# Design review: an antibody Fv against the bacterial RNA-binding protein YhbY

Target, YhbY: MQLAGFQRKHLKGLAHGLKPIVFVGKEGLTDPVHDAVEEALLGHELIKVRFLDFKDQRKDLAEKLAKKSQSALVGMIGHLAILYRPHPEPEHRRVELPTKKDKKEKKKDK

Starting Fv, heavy and light variable domains: VH: QVKLQQSGAEFVKAGASVKLSCKTSGYTFTDFKMHWVKQSPGQGLEWIGEINPYKGETNYNQKFKGKATLTVDKSSSTAYMHLNSLTSEDSAVYYCTSEFDQEGSWGQGTTVTVSS VL: DIELTQSPLSLPVSLGDQASISCTSSQSLPPLANVYYLHWYLQKPGQSPKLLIYTASNLESGVPDRFSGSGSGTDFTLKISRVEAADLGIYFCSQDSQLPNTFGGGTKLEIK

Predicted complex (target, then binder):
Amino acid sequence: MQLAGFQRKHLKGLAHGLKPIVFVGKEGLTDPVHDAVEEALLGHELIKVRFLDFKDQRKDLAEKLAKKSQSALVGMIGHLAILYRPHPEPEHRRVELPTKKDKKEKKKDK
Amino acid sequence: QVKLQQSGAEFVKAGASVKLSCKTSGYTFTDFKMHWVKQSPGQGLEWIGEINPYKGETNYNQKFKGKATLTVDKSSSTAYMHLNSLTSEDSAVYYCTSEFDQEGSWGQGTTVTVSS
Amino acid sequence: DIELTQSPLSLPVSLGDQASISCTSSQSLPPLANVYYLHWYLQKPGQSPKLLIYTASNLESGVPDRFSGSGSGTDFTLKISRVEAADLGIYFCSQDSQLPNTFGGGTKLEIK
Repeated sequence: MQLAGFQRKHLKGLAHGLKPIVFVGKEGLTDPVHDAVEEALLGHELIKVRFLDFKDQRKDLAEKLAKKSQSALVGMIGHLAILYRPHPEPEHRRVELPTKKDKKEKKKDK
Repeated sequence: QVKLQQSGAEFVKAGASVKLSCKTSGYTFTDFKMHWVKQSPGQGLEWIGEINPYKGETNYNQKFKGKATLTVDKSSSTAYMHLNSLTSEDSAVYYCTSEFDQEGSWGQGTTVTVSS
Repeated sequence: DIELTQSPLSLPVSLGDQASISCTSSQSLPPLANVYYLHWYLQKPGQSPKLLIYTASNLESGVPDRFSGSGSGTDFTLKISRVEAADLGIYFCSQDSQLPNTFGGGTKLEIK
């Protein structure tokens, strides 16, 4: 899933203050971790995943999570990865993703 | 390397106000909430409130509403807590703590001593 | 407000003993995605609290495996399998599942 720069910034702002709900421990990307990511994306669309360690590998692991779950990696913040995937059913979506039109209107309001 | 450097000890008279500071480095200040915690001598820890430095949004423990005011300066990556109308019950050690990595990135504490 | 009650208040031990500290909340902590935001800190004399365990059972980086955390709902436990001198101090539980954030009253782990 590909995001424009202003969309990444918007999602990063929305993710601010969210608690991580998926935790990647010493064993890395296990089947339970992948299942937890899937369940979390379906329920919340925008999630934080916390890595216990993996310092130099965190981004690569986060990219693997995003690829397998067909989500977007919005960014990395410390030990956290921010993942986004809209609900498959449009009427169940809670996270609004701005368009070029919305960006234009947001700029005027400021 | 994350660092939270708090301002020095305060010795003030009852009725005065004090503004404590918490200067951060080693992470992106606006990405994580800052919390303030009070520790009285011989007592436990009390959460005072939090500030979201991205938008300046605050949440306060009702006990400290009207007593404490939380602000930030994004340009200096510094969080502030203003305590007004001080009494001897406000004498305590005050900590700032960042949500960065949840590892307890805590400042060293600022002792406030209020004299009558 | 969610009140956290720790037991015992003072826990005298010999080095090498097992230690167990309880934290009980006044109401069930509301989980998010089955995660309980109940944390454990150790405060040594003259120091700030340091995070040991987050979300009930996850050890923070650098924390030895002899520490463990467990629990759900209202009842949470921190265990130390073999107490060392570096483990002495005051243990606090905390929750940030529901505002206001709250702390337990503390448990002092000390030598008999």

The site on YhbY combined helix, loop and strand. On the heavy-chain side lay a target helix carrying G13, H16 and G17, and the stretch from target I77 to L80. On the light-chain side lay the target loop K19–I21 and the strand residues F23 and R50. The surface thus mixed exposed hydrophobic groups, basic side chains and glycines, which leave the backbone accessible.

In the starting model, heavy Y54 rested against target G13 and H16, while heavy D31, F32 and F100 covered target I77, G78 and L80. Light L32, A33 and V35 gathered around target I21. Light D96, E60 and D65 formed salt bridges with target K19, R50 and K26, respectively.

All structures and binding outcomes here are computational predictions, and none comes from an assay. Binder residues are marked heavy or light and numbered sequentially along each chain, not by an antibody scheme. Each round was built on the running best and compared with it.

## 1. Heavy G56D/F100Y and light A33K

Once heavy G56D/F100Y and light A33K were introduced, the predicted interaction with the target strengthened. In CDR-H3, heavy F100 had leaned on target G78. The tyrosine lay against target H79 instead and hydrogen-bonded to it through its own backbone. In CDR-L1, light A33 had touched target I21, whereas the longer, positive lysine reached target E39, though without a salt bridge. Heavy position 56, in CDR-H2, made no lasting contact in either form.

Elsewhere, heavy D31 gained a hydrogen bond to the backbone of target G78, heavy F32 met the same glycine, and heavy K33 met target G17. The salt bridge from light D65 to target K26 disappeared. A closer fit of the heavy chain may explain the gain, but no single substitution can be credited. All three were carried forward.

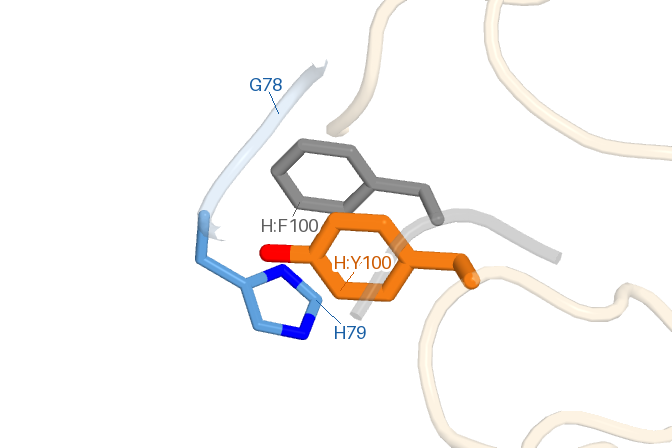
Heavy F100Y beside target G78 and H79, with the old side chain in gray, the new one in orange and target residues in blue. In every panel, a dashed line is a polar contact in that particular model; the description keeps to bonds found in a majority of the models.

## 2. Light D96L

Once light D96L was introduced, the Fv became a weaker binder in the model. The CDR-L3 aspartate had lain against target K19 and formed a salt bridge with it, while leucine only grazed the lysine. Light Y37 gained contact with target P20, but the light E60 salt bridge to target R50 was lost, as were contacts from heavy F32 to target G78 and heavy K55 to target H16. Leaving target K19 without its acidic partner was the likely cost. Light D96 stayed.

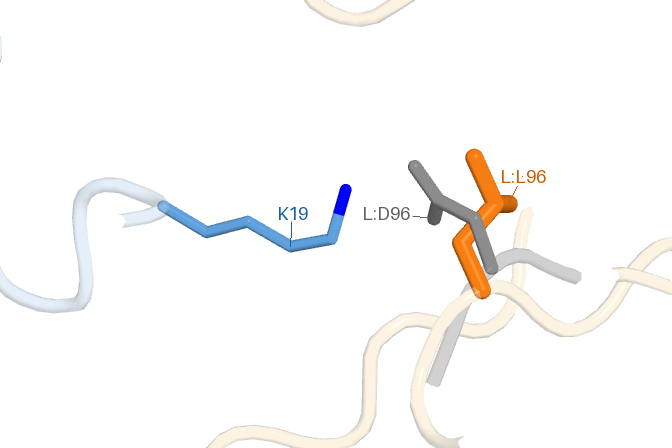
Light D96L beside target K19.

## 3. Heavy K55D

Heavy K55D was tried, and binding to the target dropped, per the model. This CDR-H2 lysine had donated a hydrogen bond to the backbone of target H16, and aspartate found no steady partner. Being shorter and unable to donate to a backbone carbonyl, it probably could not do the same job. The substitution was dropped.

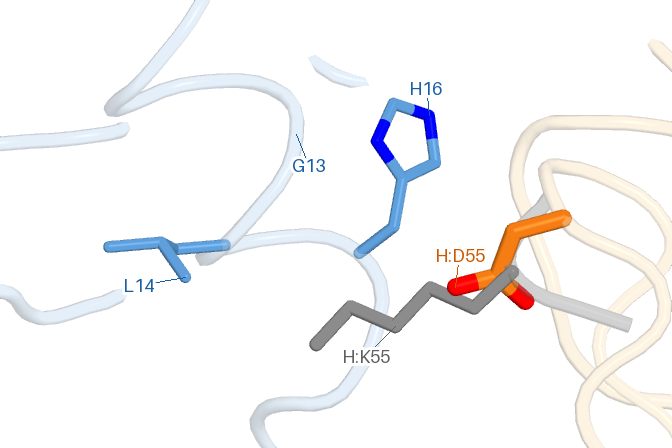
Heavy K55D with target G13, L14 and H16.

## 4. Heavy D56G/Y100F/Q102G

Once heavy D56G/Y100F/Q102G was made, the predicted interaction was severely undermined. The variant undid both heavy-chain substitutions of round 1, including the tyrosine that engaged target H79. It also removed the CDR-H3 glutamine side chain that lay against target R50. The Fv could no longer be placed reliably, so there were no new contacts to interpret. Weakening two CDR-H3 contacts together is a plausible cause, but the three substitutions could not be separated. None was kept.

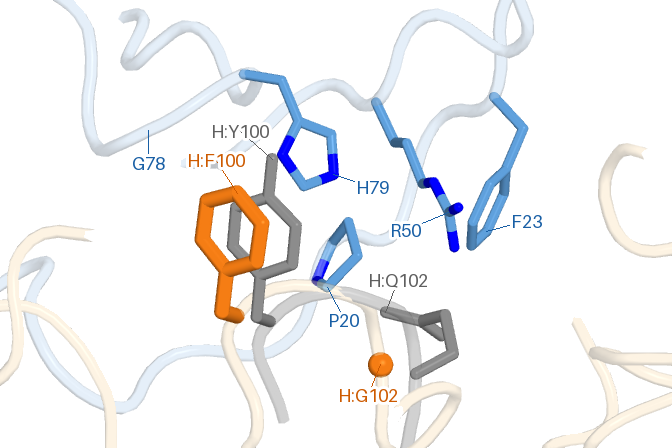
Heavy Q102G and Y100F laid onto the earlier design's pose, with target P20, F23, R50, G78 and H79.

## 5. Heavy T30D and light N58V

For predicted binding, heavy T30D with light N58V was detrimental. Heavy position 30, in CDR-H1, only brushed target H16 before and after. In CDR-L2, light N58 had skimmed target F23, and valine made a hydrophobic contact with target L52.

Against that gain, heavy D31 and K55 lost their hydrogen bonds to the target backbone, and heavy F32 left target L80. A second aspartate next to heavy D31 may have disturbed CDR-H1, though neither substitution was tested alone. The running best was unchanged.

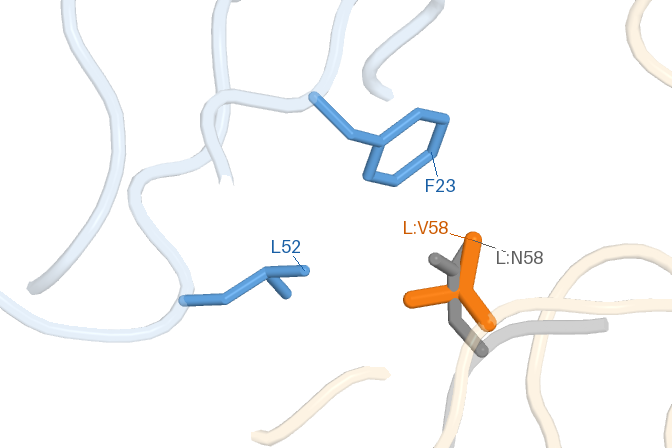
Light N58V with target F23 and L52.

## 6. Heavy F32R

Once heavy F32R was introduced, the modelled interaction weakened. The CDR-H1 phenylalanine had covered target G78, H79 and L80. Arginine abandoned that patch and made only glancing contact with target H16. The hydrogen bonds from heavy D31 to target G78, heavy K55 to target H16 and heavy Y100 to target H79 were all lost.

Heavy D31 bonded to target H16 instead, and heavy Y100 found target K19 and P20, but these contacts evidently did not compensate. The patch around target L80 appeared to suit a nonpolar ring better than a flexible, charged side chain. Heavy F32 was retained.

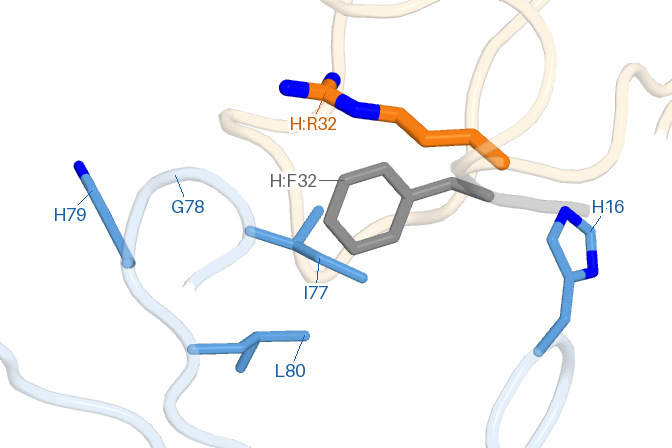
Heavy F32R with target H16, I77, G78, H79 and L80.

## 7. Heavy Y100H

With heavy Y100H, the Fv was predicted to become a much weaker binder. Histidine kept neither the tyrosine's packing against target H79 nor its backbone hydrogen bond, and the pose shifted. The effects reached the other chain: light L32 left target I21 and H44, and light D96 lost its salt bridge to target K19.

This single substitution isolated heavy position 100 as important. The smaller, more polar ring probably failed to seat CDR-H3 where its backbone could reach target H79. The tyrosine stayed.

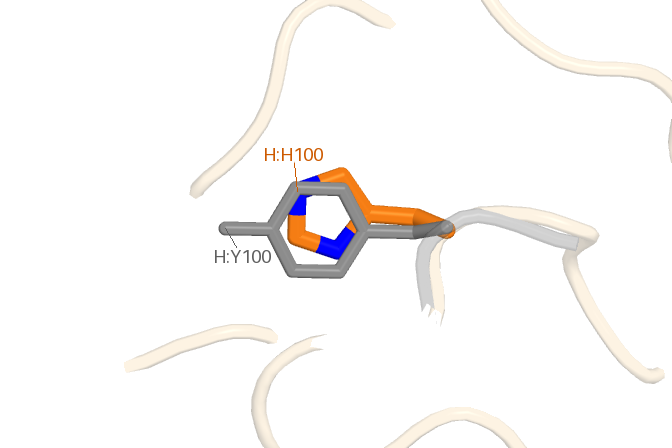
Heavy Y100H, with the old binder laid onto the new pose and no target residue close enough to be drawn.

## 8. Heavy D56G/Y100F/Q102L

Heavy D56G/Y100F/Q102L was tried, and computed binding dropped sharply. As in round 4, the residues contacting target H79 and R50 were both replaced, and no trustworthy arrangement of the complex emerged. A bulky hydrophobe at heavy position 102 thus fared much as glycine had. The shared reversions, the loss of glutamine or both could have been responsible. The variant was set aside.

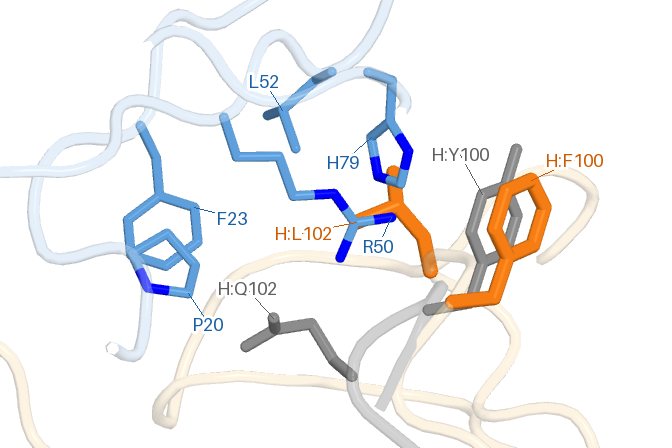
Heavy Q102L and Y100F laid onto the earlier design's pose, with target P20, F23, R50, L52 and H79.

## 9. Heavy Y54F and light Y54H/N58G

Once heavy Y54F and light Y54H/N58G were made, the modelled interaction was badly undermined. Heavy Y54, in CDR-H2, had rested on target G13 and H16. Light Y54, a framework residue, had lain across target F23 and R50, with light N58 at the edge of target F23.

The variant's placement was too uncertain to yield contacts. It removed a hydroxyl from one ring, made the other smaller and more polar, and added a flexible glycine to CDR-L2. Any of these might have mattered, and none was carried forward.

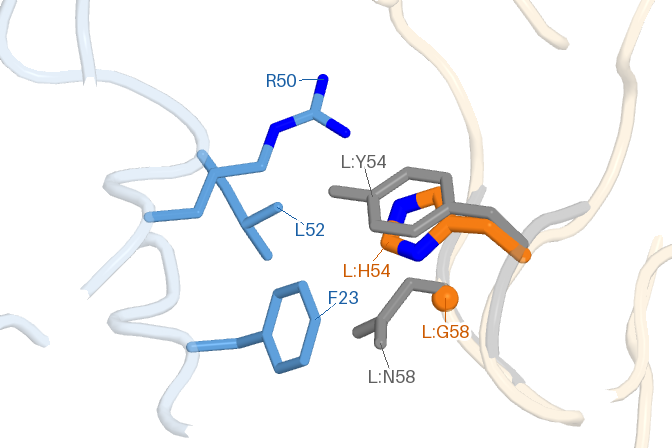
Light Y54H/N58G laid onto the earlier design's pose, with target F23, R50 and L52.

## 10. Light Y37E/Y54W

For predicted binding, light Y37E/Y54W was strongly detrimental. Light Y37, in CDR-L1, had lain along target K19 and hydrogen-bonded to the backbone of target P20. Glutamate complements a lysine in charge, but it offers neither a ring nor a hydroxyl donor. Tryptophan at light position 54 may also have crowded target F23 and R50. These remain inferences, because the model settled on no dependable complex. Both tyrosines were kept.

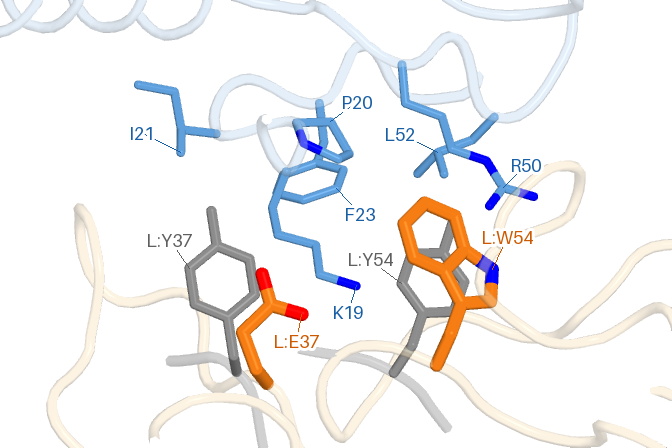
Light Y37E/Y54W with target K19, P20, I21, F23, R50 and L52.

## 11. Heavy T30H/K33S

Once heavy T30H/K33S was introduced, the computed interaction weakened greatly. In CDR-H1, heavy K33 had rested against target G17 and heavy T30 had brushed target H16. The variant adopted a different pose, in which the histidine had no regular partner and the serine hydrogen-bonded to target K100, near the C-terminus. That bond lay outside the original site and is best read as a sign of displacement. Serine may have been too short to reach target G17, but the histidine could also have contributed. Neither was kept.

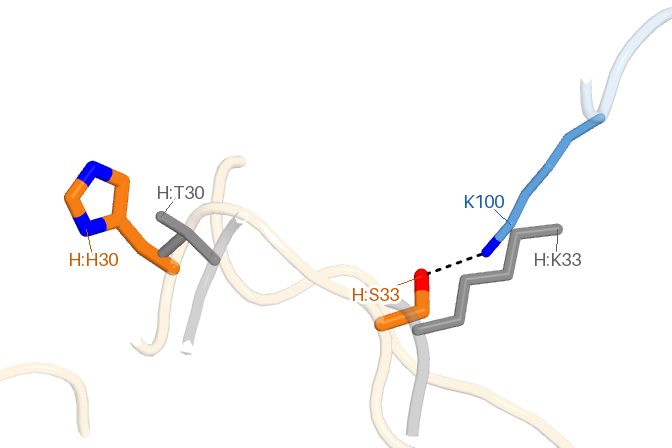
Heavy T30H/K33S with target K100, the old binder laid onto the new pose.

## 12. Heavy N52S and light Y37I

With heavy N52S and light Y37I, the Fv became a far weaker binder by prediction. Heavy N52, in CDR-H2, had made only marginal contact with target H16 and G17, whereas light Y37 had engaged target K19 and P20. No reliable pose was obtained. Isoleucine, like glutamate in round 10, lacks the ring and hydroxyl, which makes the loss of tyrosine the likelier cause. Both rounds included a second substitution, however. The running best stood.

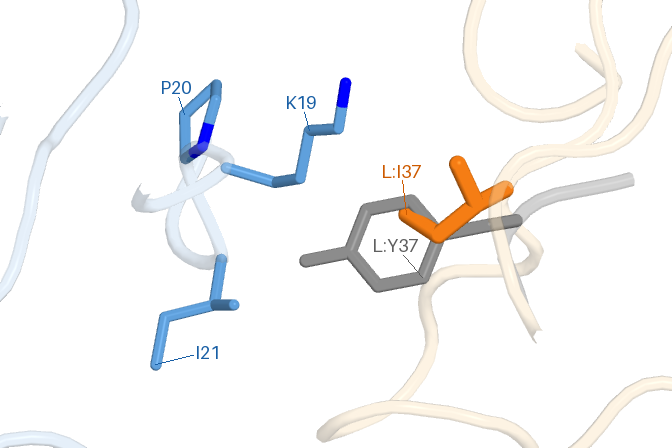
Light Y37I with target K19, P20 and I21.

## 13. Light P31A/E60Q

Light P31A/E60Q was tried, and binding to the target rose, per the model. Light P31 had made no consistent contact, but alanine settled against target I21. Its CDR-L1 neighbours adjusted too: light L32 exchanged target H44 for E39, and the backbone of light K33 hydrogen-bonded to target E39. In CDR-L2, light E60Q gave up the salt bridge with target R50, leaving only a faint contact.

Removing proline's backbone constraint may have let CDR-L1 fit the target better, although the two substitutions were not separated. The salt bridge was dispensable in this setting. Both substitutions entered the running best.

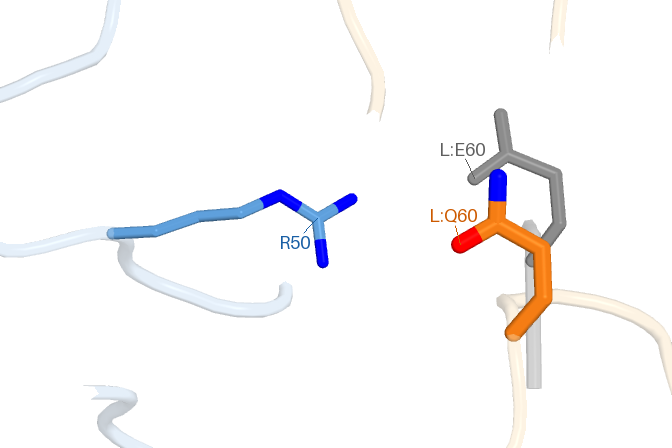
Light E60Q beside target R50.

## 14. Light V35L

Once light V35L was made, the predicted interaction was strengthened. Valine at this CDR-L1 position had scarcely reached target I21 and F23, while leucine sat firmly against both. Heavy Q102 also gained contact with target F23. One extra carbon of reach probably filled a gap over this hydrophobic patch without burying a polar group. The substitution was made alone, so the gain could be assigned to it, and it was carried forward.

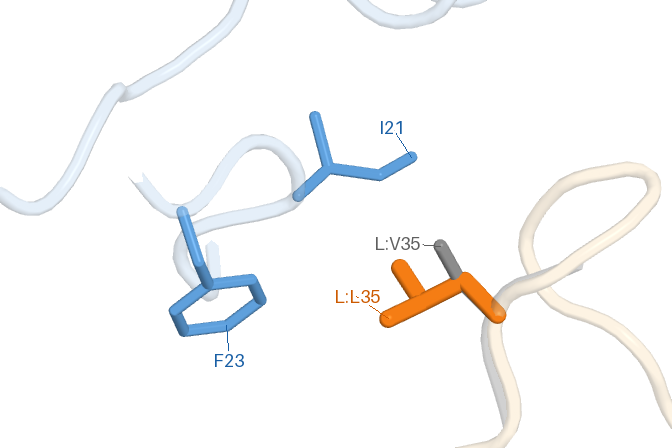
Light V35L with target I21 and F23.

## 15. Light Y54V

For modelled binding, light Y54V was detrimental. The framework tyrosine had by now been contacting only target F23, and valine touched both target F23 and R50. New contacts also joined heavy F32 to target I77, light K33 to target E39 and light N58 to target L52.

However, heavy D31 and K33 lost their hydrogen bonds to the backbone of target G78 and G17, and heavy Q102 left target F23. The local contacts did not explain the decline, so the ring may have helped set the orientation of the whole Fv. Light Y54 stayed.

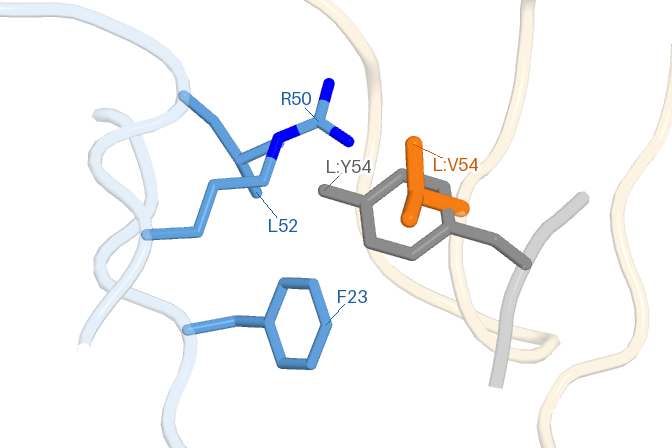
Light Y54V with target F23, R50 and L52.

## 16. Heavy Y54L

Once heavy Y54L was introduced, the predicted interaction weakened sharply. Tyrosine had spanned target G13 and H16, whereas leucine reached only the histidine. Light A31 lost target I21, and light L32 lost target A36. The decline came despite a new hydrogen bond from heavy N52 to target H16, contact between light Y54 and target L52, and a regained salt bridge from light D96 to target K19. A glycine leaves a flat spot on a helix, which a ring probably covers better than a branched side chain. Heavy Y54 was retained.

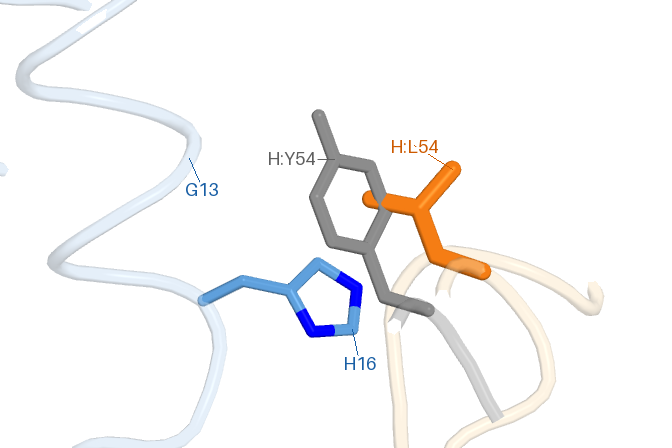
Heavy Y54L with target G13 and H16.

## 17. Heavy Q102G/E103L

With heavy Q102G/E103L, the Fv was predicted to bind neither appreciably more tightly nor more weakly. Heavy Q102 had contacted target F23 and R50, and glycine retained only a trace of the latter contact. Its CDR-H3 neighbour, heavy position 103, had no steady partner as glutamate or leucine.

The glutamine therefore seemed to contribute little here, unless the leucine offset its loss. This pointed towards the reversions as the problem in rounds 4 and 8, although the light chain had changed since then. The pair was not adopted.

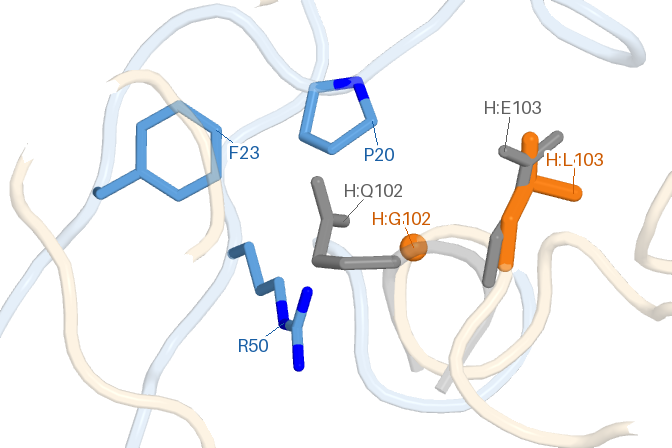
Heavy Q102G/E103L with target P20, F23 and R50.

## The final design

The best design overall came from round 14. It carried heavy G56D/F100Y and light P31A/A33K/V35L/E60Q. Its predicted binding was far better than that of the starting Fv, and its interface was modelled with confidence.

Final Fv: VH: QVKLQQSGAEFVKAGASVKLSCKTSGYTFTDFKMHWVKQSPGQGLEWIGEINPYKDETNYNQKFKGKATLTVDKSSSTAYMHLNSLTSEDSAVYYCTSEYDQEGSWGQGTTVTVSS VL: DIELTQSPLSLPVSLGDQASISCTSSQSLPALKNLYYLHWYLQKPGQSPKLLIYTASNLQSGVPDRFSGSGSGTDFTLKISRVEAADLGIYFCSQDSQLPNTFGGGTKLEIK

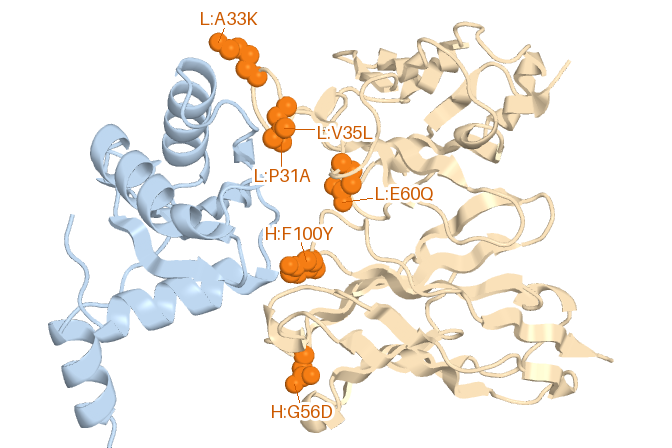
The whole final complex, with the target in pale blue, the binder in pale orange and side chains that differ from the start as orange spheres.

## What YhbY wants from a binder

On the heavy chain, the predictions favored aromatic side chains over the target's glycine-containing surfaces: heavy Y54 on target G13 and H16, heavy F32 on target H79 and L80, and heavy Y100 on target H79. Single substitutions supported each, with the largest penalties at the two tyrosines. Hydrogen bonds from heavy D31 and K33 to the target backbone accompanied this fit. Lysine was also preferred to aspartate at heavy position 55, although its hydrogen bond was not among the final contacts.

On the light chain, the predictions favored hydrophobic cover for target I21 and F23, supplied by light A31, L32, L35 and Y54. The direct evidence was for leucine over valine at light position 35 and tyrosine over valine at light position 54. Target K19 was better served by aspartate than leucine at light position 96. Light Y37 probably mattered there too, though it was never changed alone.

The changes to avoid were replacing the interface rings with smaller or charged side chains and disturbing heavy CDR-H1. There appeared to be more freedom at light position 60 and heavy positions 102 and 103. New contacts were a poor guide by themselves, since several variants gained them and still lost predicted binding. The model favored added packing that left the heavy chain's rings and its hydrogen bonds to the target backbone in place.